The target is a TrpR-like YerC/YecD protein from the Microgenomates group, possibly a single domain of it. Its site is a mostly helical surface that mixes tryptophans and alanines with charged residues, and the binder is a nanobody.

Target sequence: MQVSKRQVNPNLKKQIYQLLYQVLADIRSKKEAKTFLNEVLTEAELEMLAKRLGAAYYLDKGRSYSNIKTNLKLSSATISSVAEQMKKGKGFEIALNKIRAEEWASKWAEKITKGFKGKK

Starting nanobody: QVQLVESGGGLVQAGGSLRLSCAASGRTDSIQIMGWFRRAPGKEREFVATILWSDGDTFYTDSVKGRFTISRDHAKNTVSLQMNSLRPEDTAVYYCAAVDIYYYGGKIQPITYWGQGTRVTVSA

The two are predicted to dock like this:
């Protein structure tokens, strides 16, 4: 029972994972991503994904575990898991780099708009 | 390396319209911003409009607000500038720009690529 329920055919498992990766890579807008995530994931699945990314974001900003735990309602174990994966892997770095770039781009756009109001 | 190719410039009567287009090619996956600048004879290059690549937010210089619309085709890496209610003071060479970034020492280092320019002449 346990073995048969836990073992998906290896080719089928590879196929459904490749479909997921390809769909994510082909999403081209925030609106499309929002619709996909909200409608495909359960509320709990989406919330935990968002909280893990949020923990990474605030750890990157230098916030304390206590602050993150209180604000995001996460366990210390979860925050530690995120912190360790940030050091070992590339997944959170990919996400954080995109967030950093977007924040930079917004600041750049505000700056160039303001720059045309004064003499330069 | 990013290459930008502009099109759509020309001669138009005051009150008329033109649509500029700019296609980006090469290493485009890290482009953060695309936009348009212009240079009138005897003047420095000035900002016209930009669009943030990820979320599509737009920014315009005051003199073109309500008349010009910047838009993007994310799939084709193309940005367009719809210019309506054109005035003689809009006469300039219009340059497409793309802002790419690199990470060095944990900090963003921007690099700006420019197109060759397309001439827009608005006759009285």
């Amino acid at each position: 029972m346990q073995v048969s329920k836990r073992q998906v055919n290896p080719n089928l498992k590879k196929q459904i994972y490749q479909l997921l990766y390809q769909v994510l890579a082909d999403i081209r807008s925030k609106k499309e991503a929002k619709t996909f995530l909200n409608e495909v994931l359960t509320e709990a699945e989406l919330e935990m994904l968002a909280k893990r990314l949020g923990a990474a974001y605030y750890l990157d900003k230098g916030r304390s575990y206590s602050n993150i735990k209180t604000n995001l309602k996460l366990s210390s174990a979860t925050i530690s898991s995120v912190a360790e994966q940030m050091k070992k892997g590339k997944g959170f770095e990919i996400a954080l780099n995109k967030i950093r770039a977007e924040e930079w781009a917004s600041k750049w756009a505000e700056k160039i708009t303001k720059g045309f109001k004064g003499k330069k | 390396q990013v290459q930008l190719v502009e099109s759509g410039g020309g001669l138009v009567q005051a009150g008329g319209s033109l649509r500029l287009s700019c296609a980006a090619s090469g290493r485009t996956d890290s482009i953060q911003i695309m936009g348009w600048f212009r240079r009138a004879p005897g003047k420095e290059r000035e900002f016209v409009a930009t669009i943030l690549w990820s979320d599509g937010d737009t920014f315009y210089t005051d003199s073109v607000k309500g008349r010009f619309t910047i838009s993007r085709d994310h799939a084709k890496n193309t940005v367009s500038l719809q210019m309506n209610s054109l005035r003689p003071e809009d006469t300039a060479v219009y340059y497409c720009a793309a802002v790419d970034i690199y990470y060095y020492g944990g900090k963003i280092q921007p690099i700006t690529y420019w197109g060759q320019g397309t001439r827009v002449t608005v006759s009285a």

All structures and outcomes here come from a structure prediction model, with no binding measurements behind them. Numbering is sequential along each chain and follows no antibody scheme. Substitutions are always in the binder, and each variant is built on and compared with the template, the best design so far.

## Variant 1

What do two new phenylalanines do in L52F/I108F?

Result: The pair is expected to hurt. In the template, CDR2 residue L52 rests on target A105, and CDR3 residue I108 on target R100 and W104. The variant cannot be placed reliably, so crowding by the rings is only a guess.

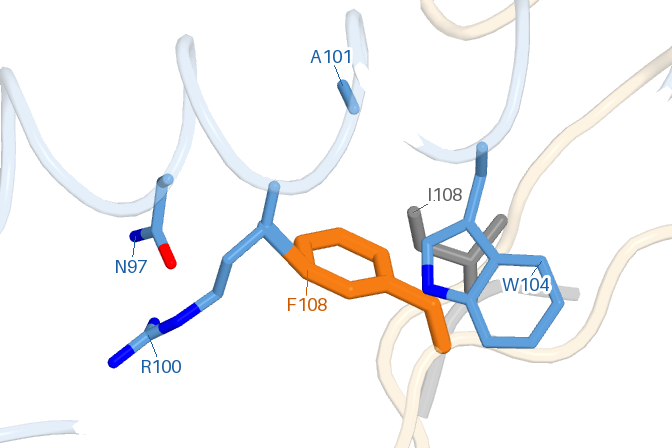
I108F beside target N97, R100, A101 and W104, with the old side chain gray, the new one orange and the target blue. Dashes in these pictures mark polar contacts in a single prediction; only those that persist from model to model count as bonds in the text.

## Variant 2

How does L52I/F59H/Y103W fare?

Result: It is a poorer predicted binder. Binder L52 and F59, in CDR2, originally cover target A105 and A109, while Y103 in CDR3 hydrogen-bonds to the backbone of target N97. No dependable arrangement emerges to show which replacement is responsible.

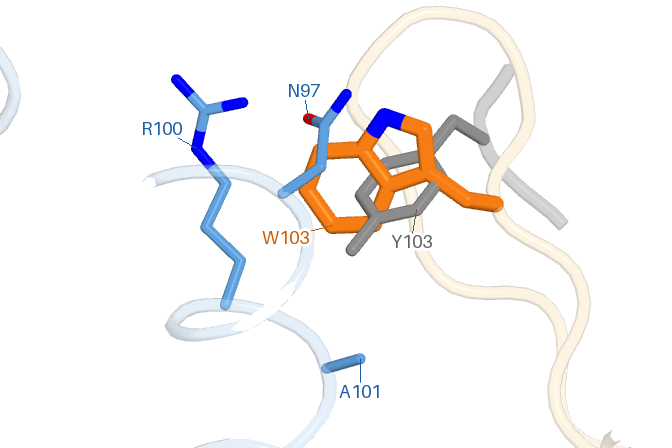
Y103W near target N97, R100 and A101.

## Variant 3

What happens with F59Y/I108V/P110E?

Result: The calculation disfavors it. The substitutions add a hydroxyl near target A109, and both shorten a side chain and introduce a charge beside target W104. Their new contacts are too uncertain to explain the outcome, and the starting design remains the template.

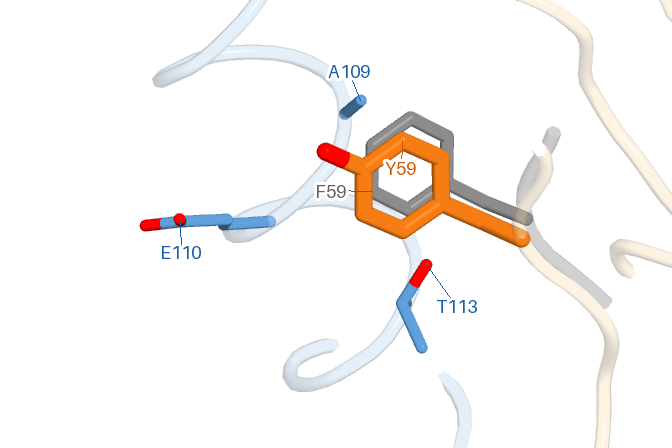
F59Y near target A109, E110 and T113.

## Variant 4

What comes of I33L/I101V/P110N, in CDR1 and CDR3?

Result: This is a better predicted binder and becomes the template. Binder L33 keeps target A105 and W108 but leaves W104, which binder V101 and N110 still touch. Elsewhere, binder D55 gains a salt bridge to target K30, binder Q32 and F59 reach target A105 and T113 respectively, and binder Y103 loses its hydrogen bond. These scattered changes suggest that the nanobody settles differently on the helix.

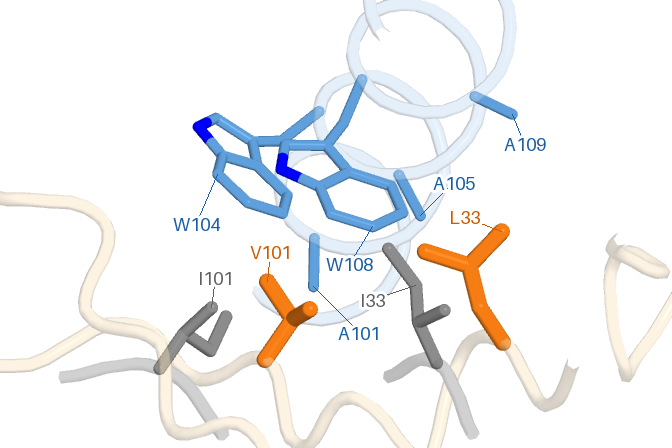
I33L/I101V among target A101, W104, A105 and W108.

## Variant 5

How does the more hydrophobic Q32A/V99F/N110I compare?

Result: It is disfavored by the calculation. In the template, binder Q32 touches target A101 and A105, and binder V99 meets target W104 and W108. Phenylalanine might be too large beside those tryptophans, but the variant yields no trustworthy geometry to check.

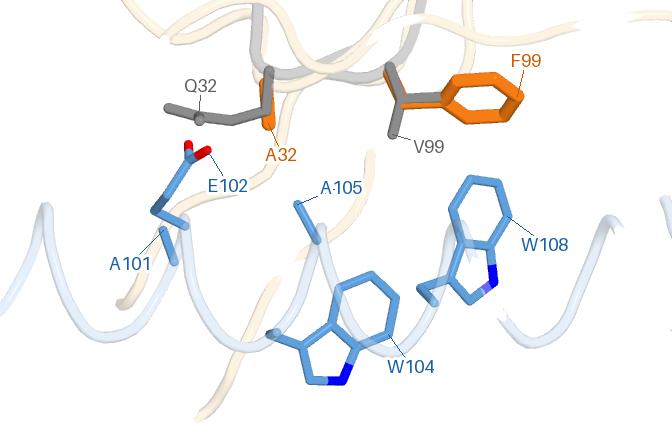
Q32A/V99F with target A101, E102, W104, A105 and W108.

## Variant 6

What follows when Q32R/Y103F adds a charge and removes a hydroxyl?

Result: The pair is expected to help, and both substitutions carry forward. Binder R32 preserves the contacts with target A101 and A105 and adds a salt bridge to target E102. Binder F103 lies against target N97 and R100, as tyrosine did. The salt bridge is a plausible cause, although Q32R is not tested alone.

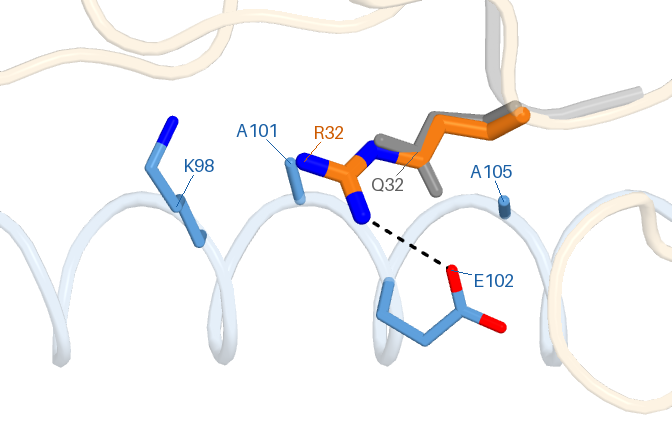
Q32R beside target K98, A101, E102 and A105.

## Variant 7

Where does F103Q/N110V, all within CDR3, leave the design?

Result: The prediction is essentially unchanged, and the template stays. Binder Q103 keeps the ring's partners and adds a hydrogen bond to target R100, while binder V110 still meets target W104. An extra hydrogen bond need not bring a net gain.

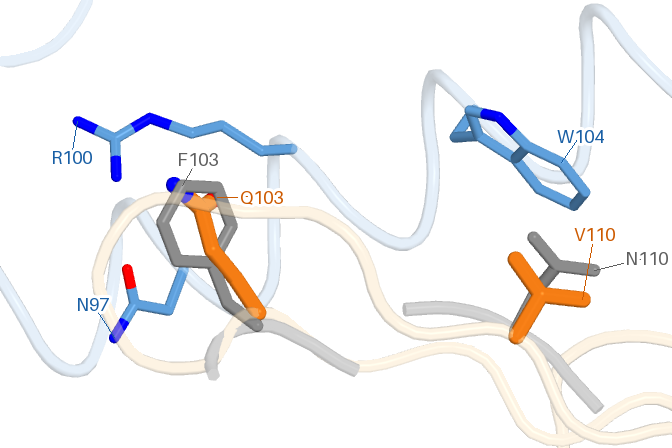
F103Q/N110V with target N97, R100 and W104.

## Variant 8

What is the effect of R32K/L33V/N110P?

Result: A poorer predicted binder emerges. Binder K32 retains the salt bridge to target E102 but loses target A101, while binder V33 and P110 keep their predecessors' partners. Thinner packing by CDR1 may contribute, even though binder D55 no longer sits near the like charge of target E102.

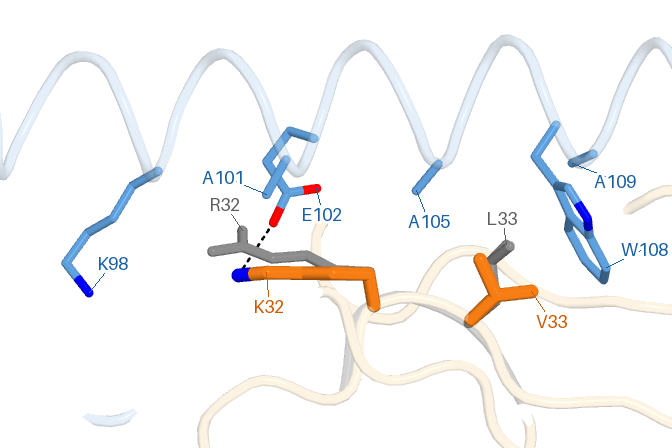
R32K/L33V facing target A101, E102, A105 and W108.

## Variant 9

How does CDR2 respond to S54K/D55Y/F59I?

Result: The calculation strongly disfavors this set. It removes binder D55, the salt-bridge partner of target K30, and the ring that covers target A109 and T113. It also puts lysine at a position near target K30. Any of these could matter, but the modelled complex is too uncertain to say.

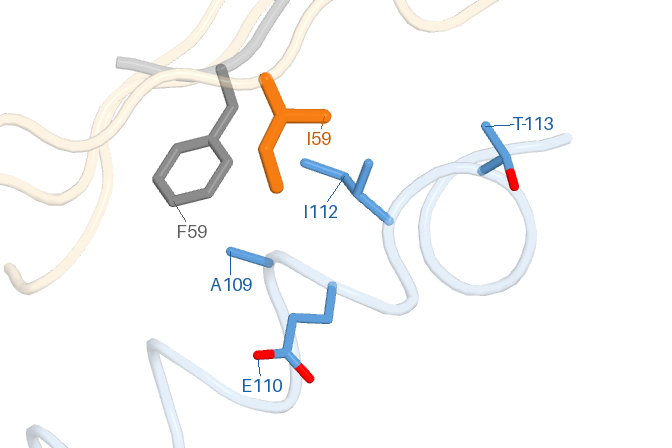
F59I near target A109, E110, I112 and T113.

## Variant 10

What does R32K/L33A/D55R do?

Result: It comes out about level with the template, which is kept. Binder K32 loses target E102 and A105, binder A33 holds only target W108, and binder R55 grazes target E102 and S106. Binder T50 gains contacts with target W108 and A109. That packing, or removal of an acid near target E102, may offset the losses.

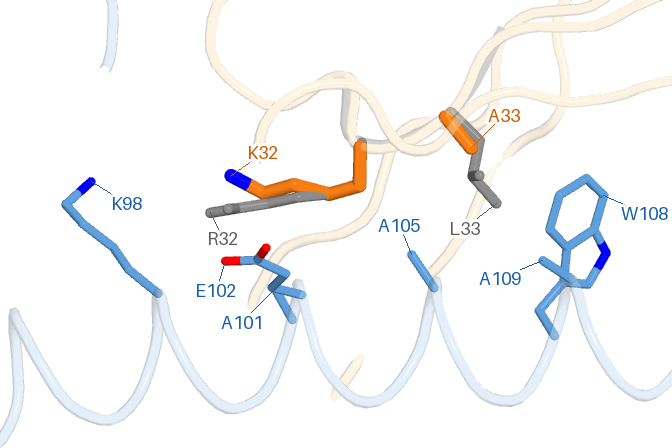
R32K/L33A facing target A101, E102, A105 and W108.

## Variant 11

How does S54I/D55K/I108L turn out?

Result: It is favored by the calculation and becomes the template. Binder K55 gives up the salt bridge to target K30 and lies against target E102, where aspartate had brought a like charge. Binder I54 stays peripheral, and binder L108 keeps target W104 while losing R100. Relief of charge repulsion is a reasonable inference, though the substitutions are not separated.

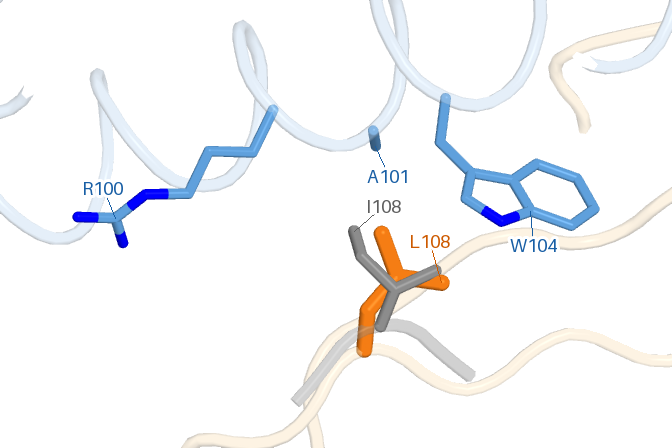
I108L beside target R100, A101 and W104.

## Variant 12

What do the smaller side chains of R32K/L108A bring?

Result: They are expected to hurt. Binder K32 touches only target A101, losing target A105 and the salt bridge to E102. Binder A108 still reaches target W104 but offers less surface. Either change could account for the decline.

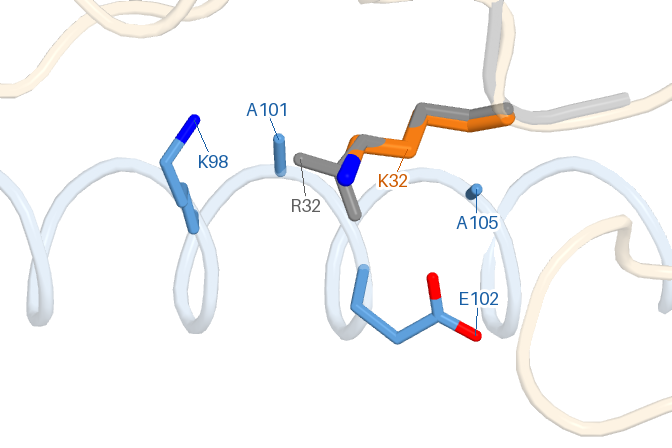
R32K near target K98, A101, E102 and A105.

## Variant 13

What should we expect from R32N/I54V?

Result: This is a much poorer predicted binder. The short, neutral binder N32 has no salt bridge and only brushes target A101 and A105, while binder V54 remains marginal. Binder V99 also loses target W108, and binder F103 loses target R100, which binder L108 picks up. Losing arginine seems the likelier cause, since position 54 makes so little contact.

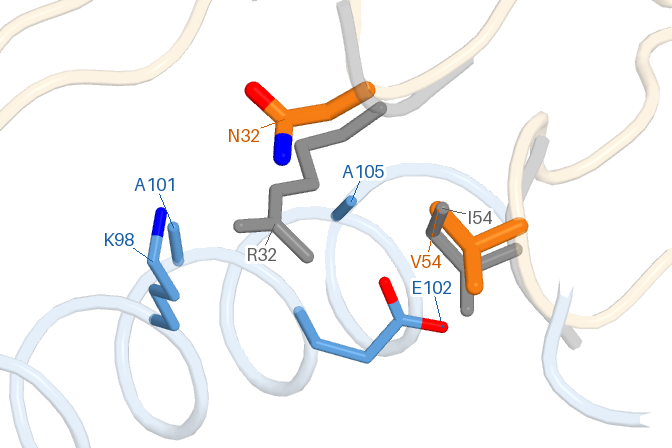
R32N/I54V with target K98, A101, E102 and A105.

## Variant 14

How does the interface take L33M/V101F/F103Y?

Result: The combination is expected to hurt badly. Binder F101 leaves target A101 and spreads over W104, A105 and W108. Binder M33 trades target A105 for A109, binder Y103 keeps the same partners, and binder V99 loses both target tryptophans. The new ring may be displacing its neighbors.

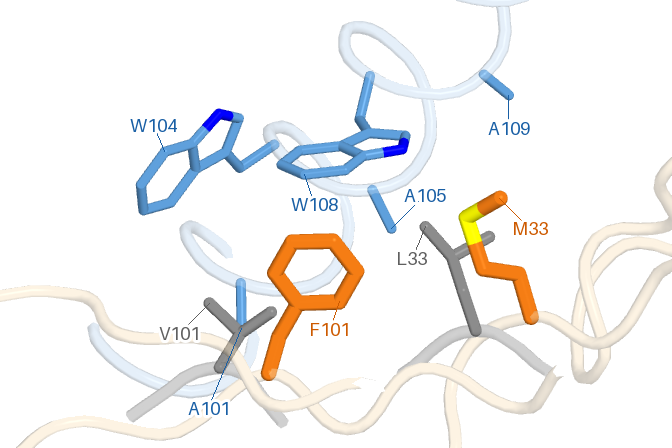
L33M/V101F among target A101, W104, A105, W108 and A109.

## Variant 15

What happens when F59N/F103S/L108F removes two rings and adds another?

Result: It is heavily disfavored by the calculation. Binder N59 exchanges packing on target A109, E110 and T113 for a hydrogen bond to T113, and binder S103 makes no lasting contact. Binder F108 shifts from target W104 to N97, R100 and A101. Binder L33 and V99 also lose target A105 and W104 respectively, suggesting poorer coverage of the helix.

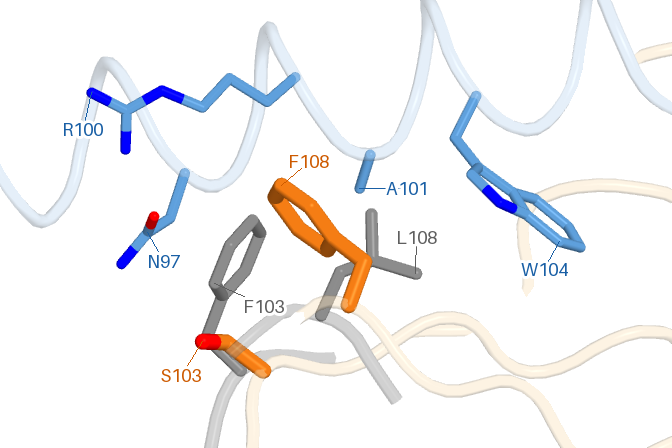
F103S/L108F near target N97, R100, A101 and W104.

## What the predictions favor

The best design is variant 11, which carries Q32R/I33L/S54I/D55K/I101V/Y103F/I108L/P110N. It is a far better predicted binder than the start, and its interface is modelled with moderate confidence.

Final nanobody: QVQLVESGGGLVQAGGSLRLSCAASGRTDSIRLMGWFRRAPGKEREFVATILWIKGDTFYTDSVKGRFTISRDHAKNTVSLQMNSLRPEDTAVYYCAAVDVYFYGGKLQNITYWGQGTRVTVSA

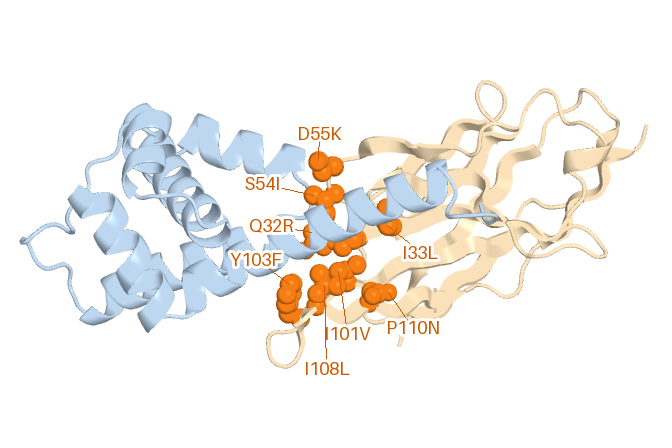
The final complex, with the target pale blue, the binder pale orange and side chains that differ from the start as orange spheres.

Because substitutions come in groups, preferences at single positions are inferences. The predictions favor modest aliphatic side chains over target A101, W104, A105 and W108, supplied by binder L33, L52, V99, V101 and L108. Binder F59 covers target A109 and T113, and framework F37 and F47 meet target I112. At the other end, binder position 103 appears to need enough length to reach target N97 and R100, as phenylalanine and glutamine do.

Near target E102, the predictions favor positive charge: arginine at binder position 32, which both packs and forms a salt bridge, and lysine at 55. They disfavor combinations that put phenylalanine at binder position 52, 99, 101 or 108, replace binder F59, or leave a short side chain at 32 or 103.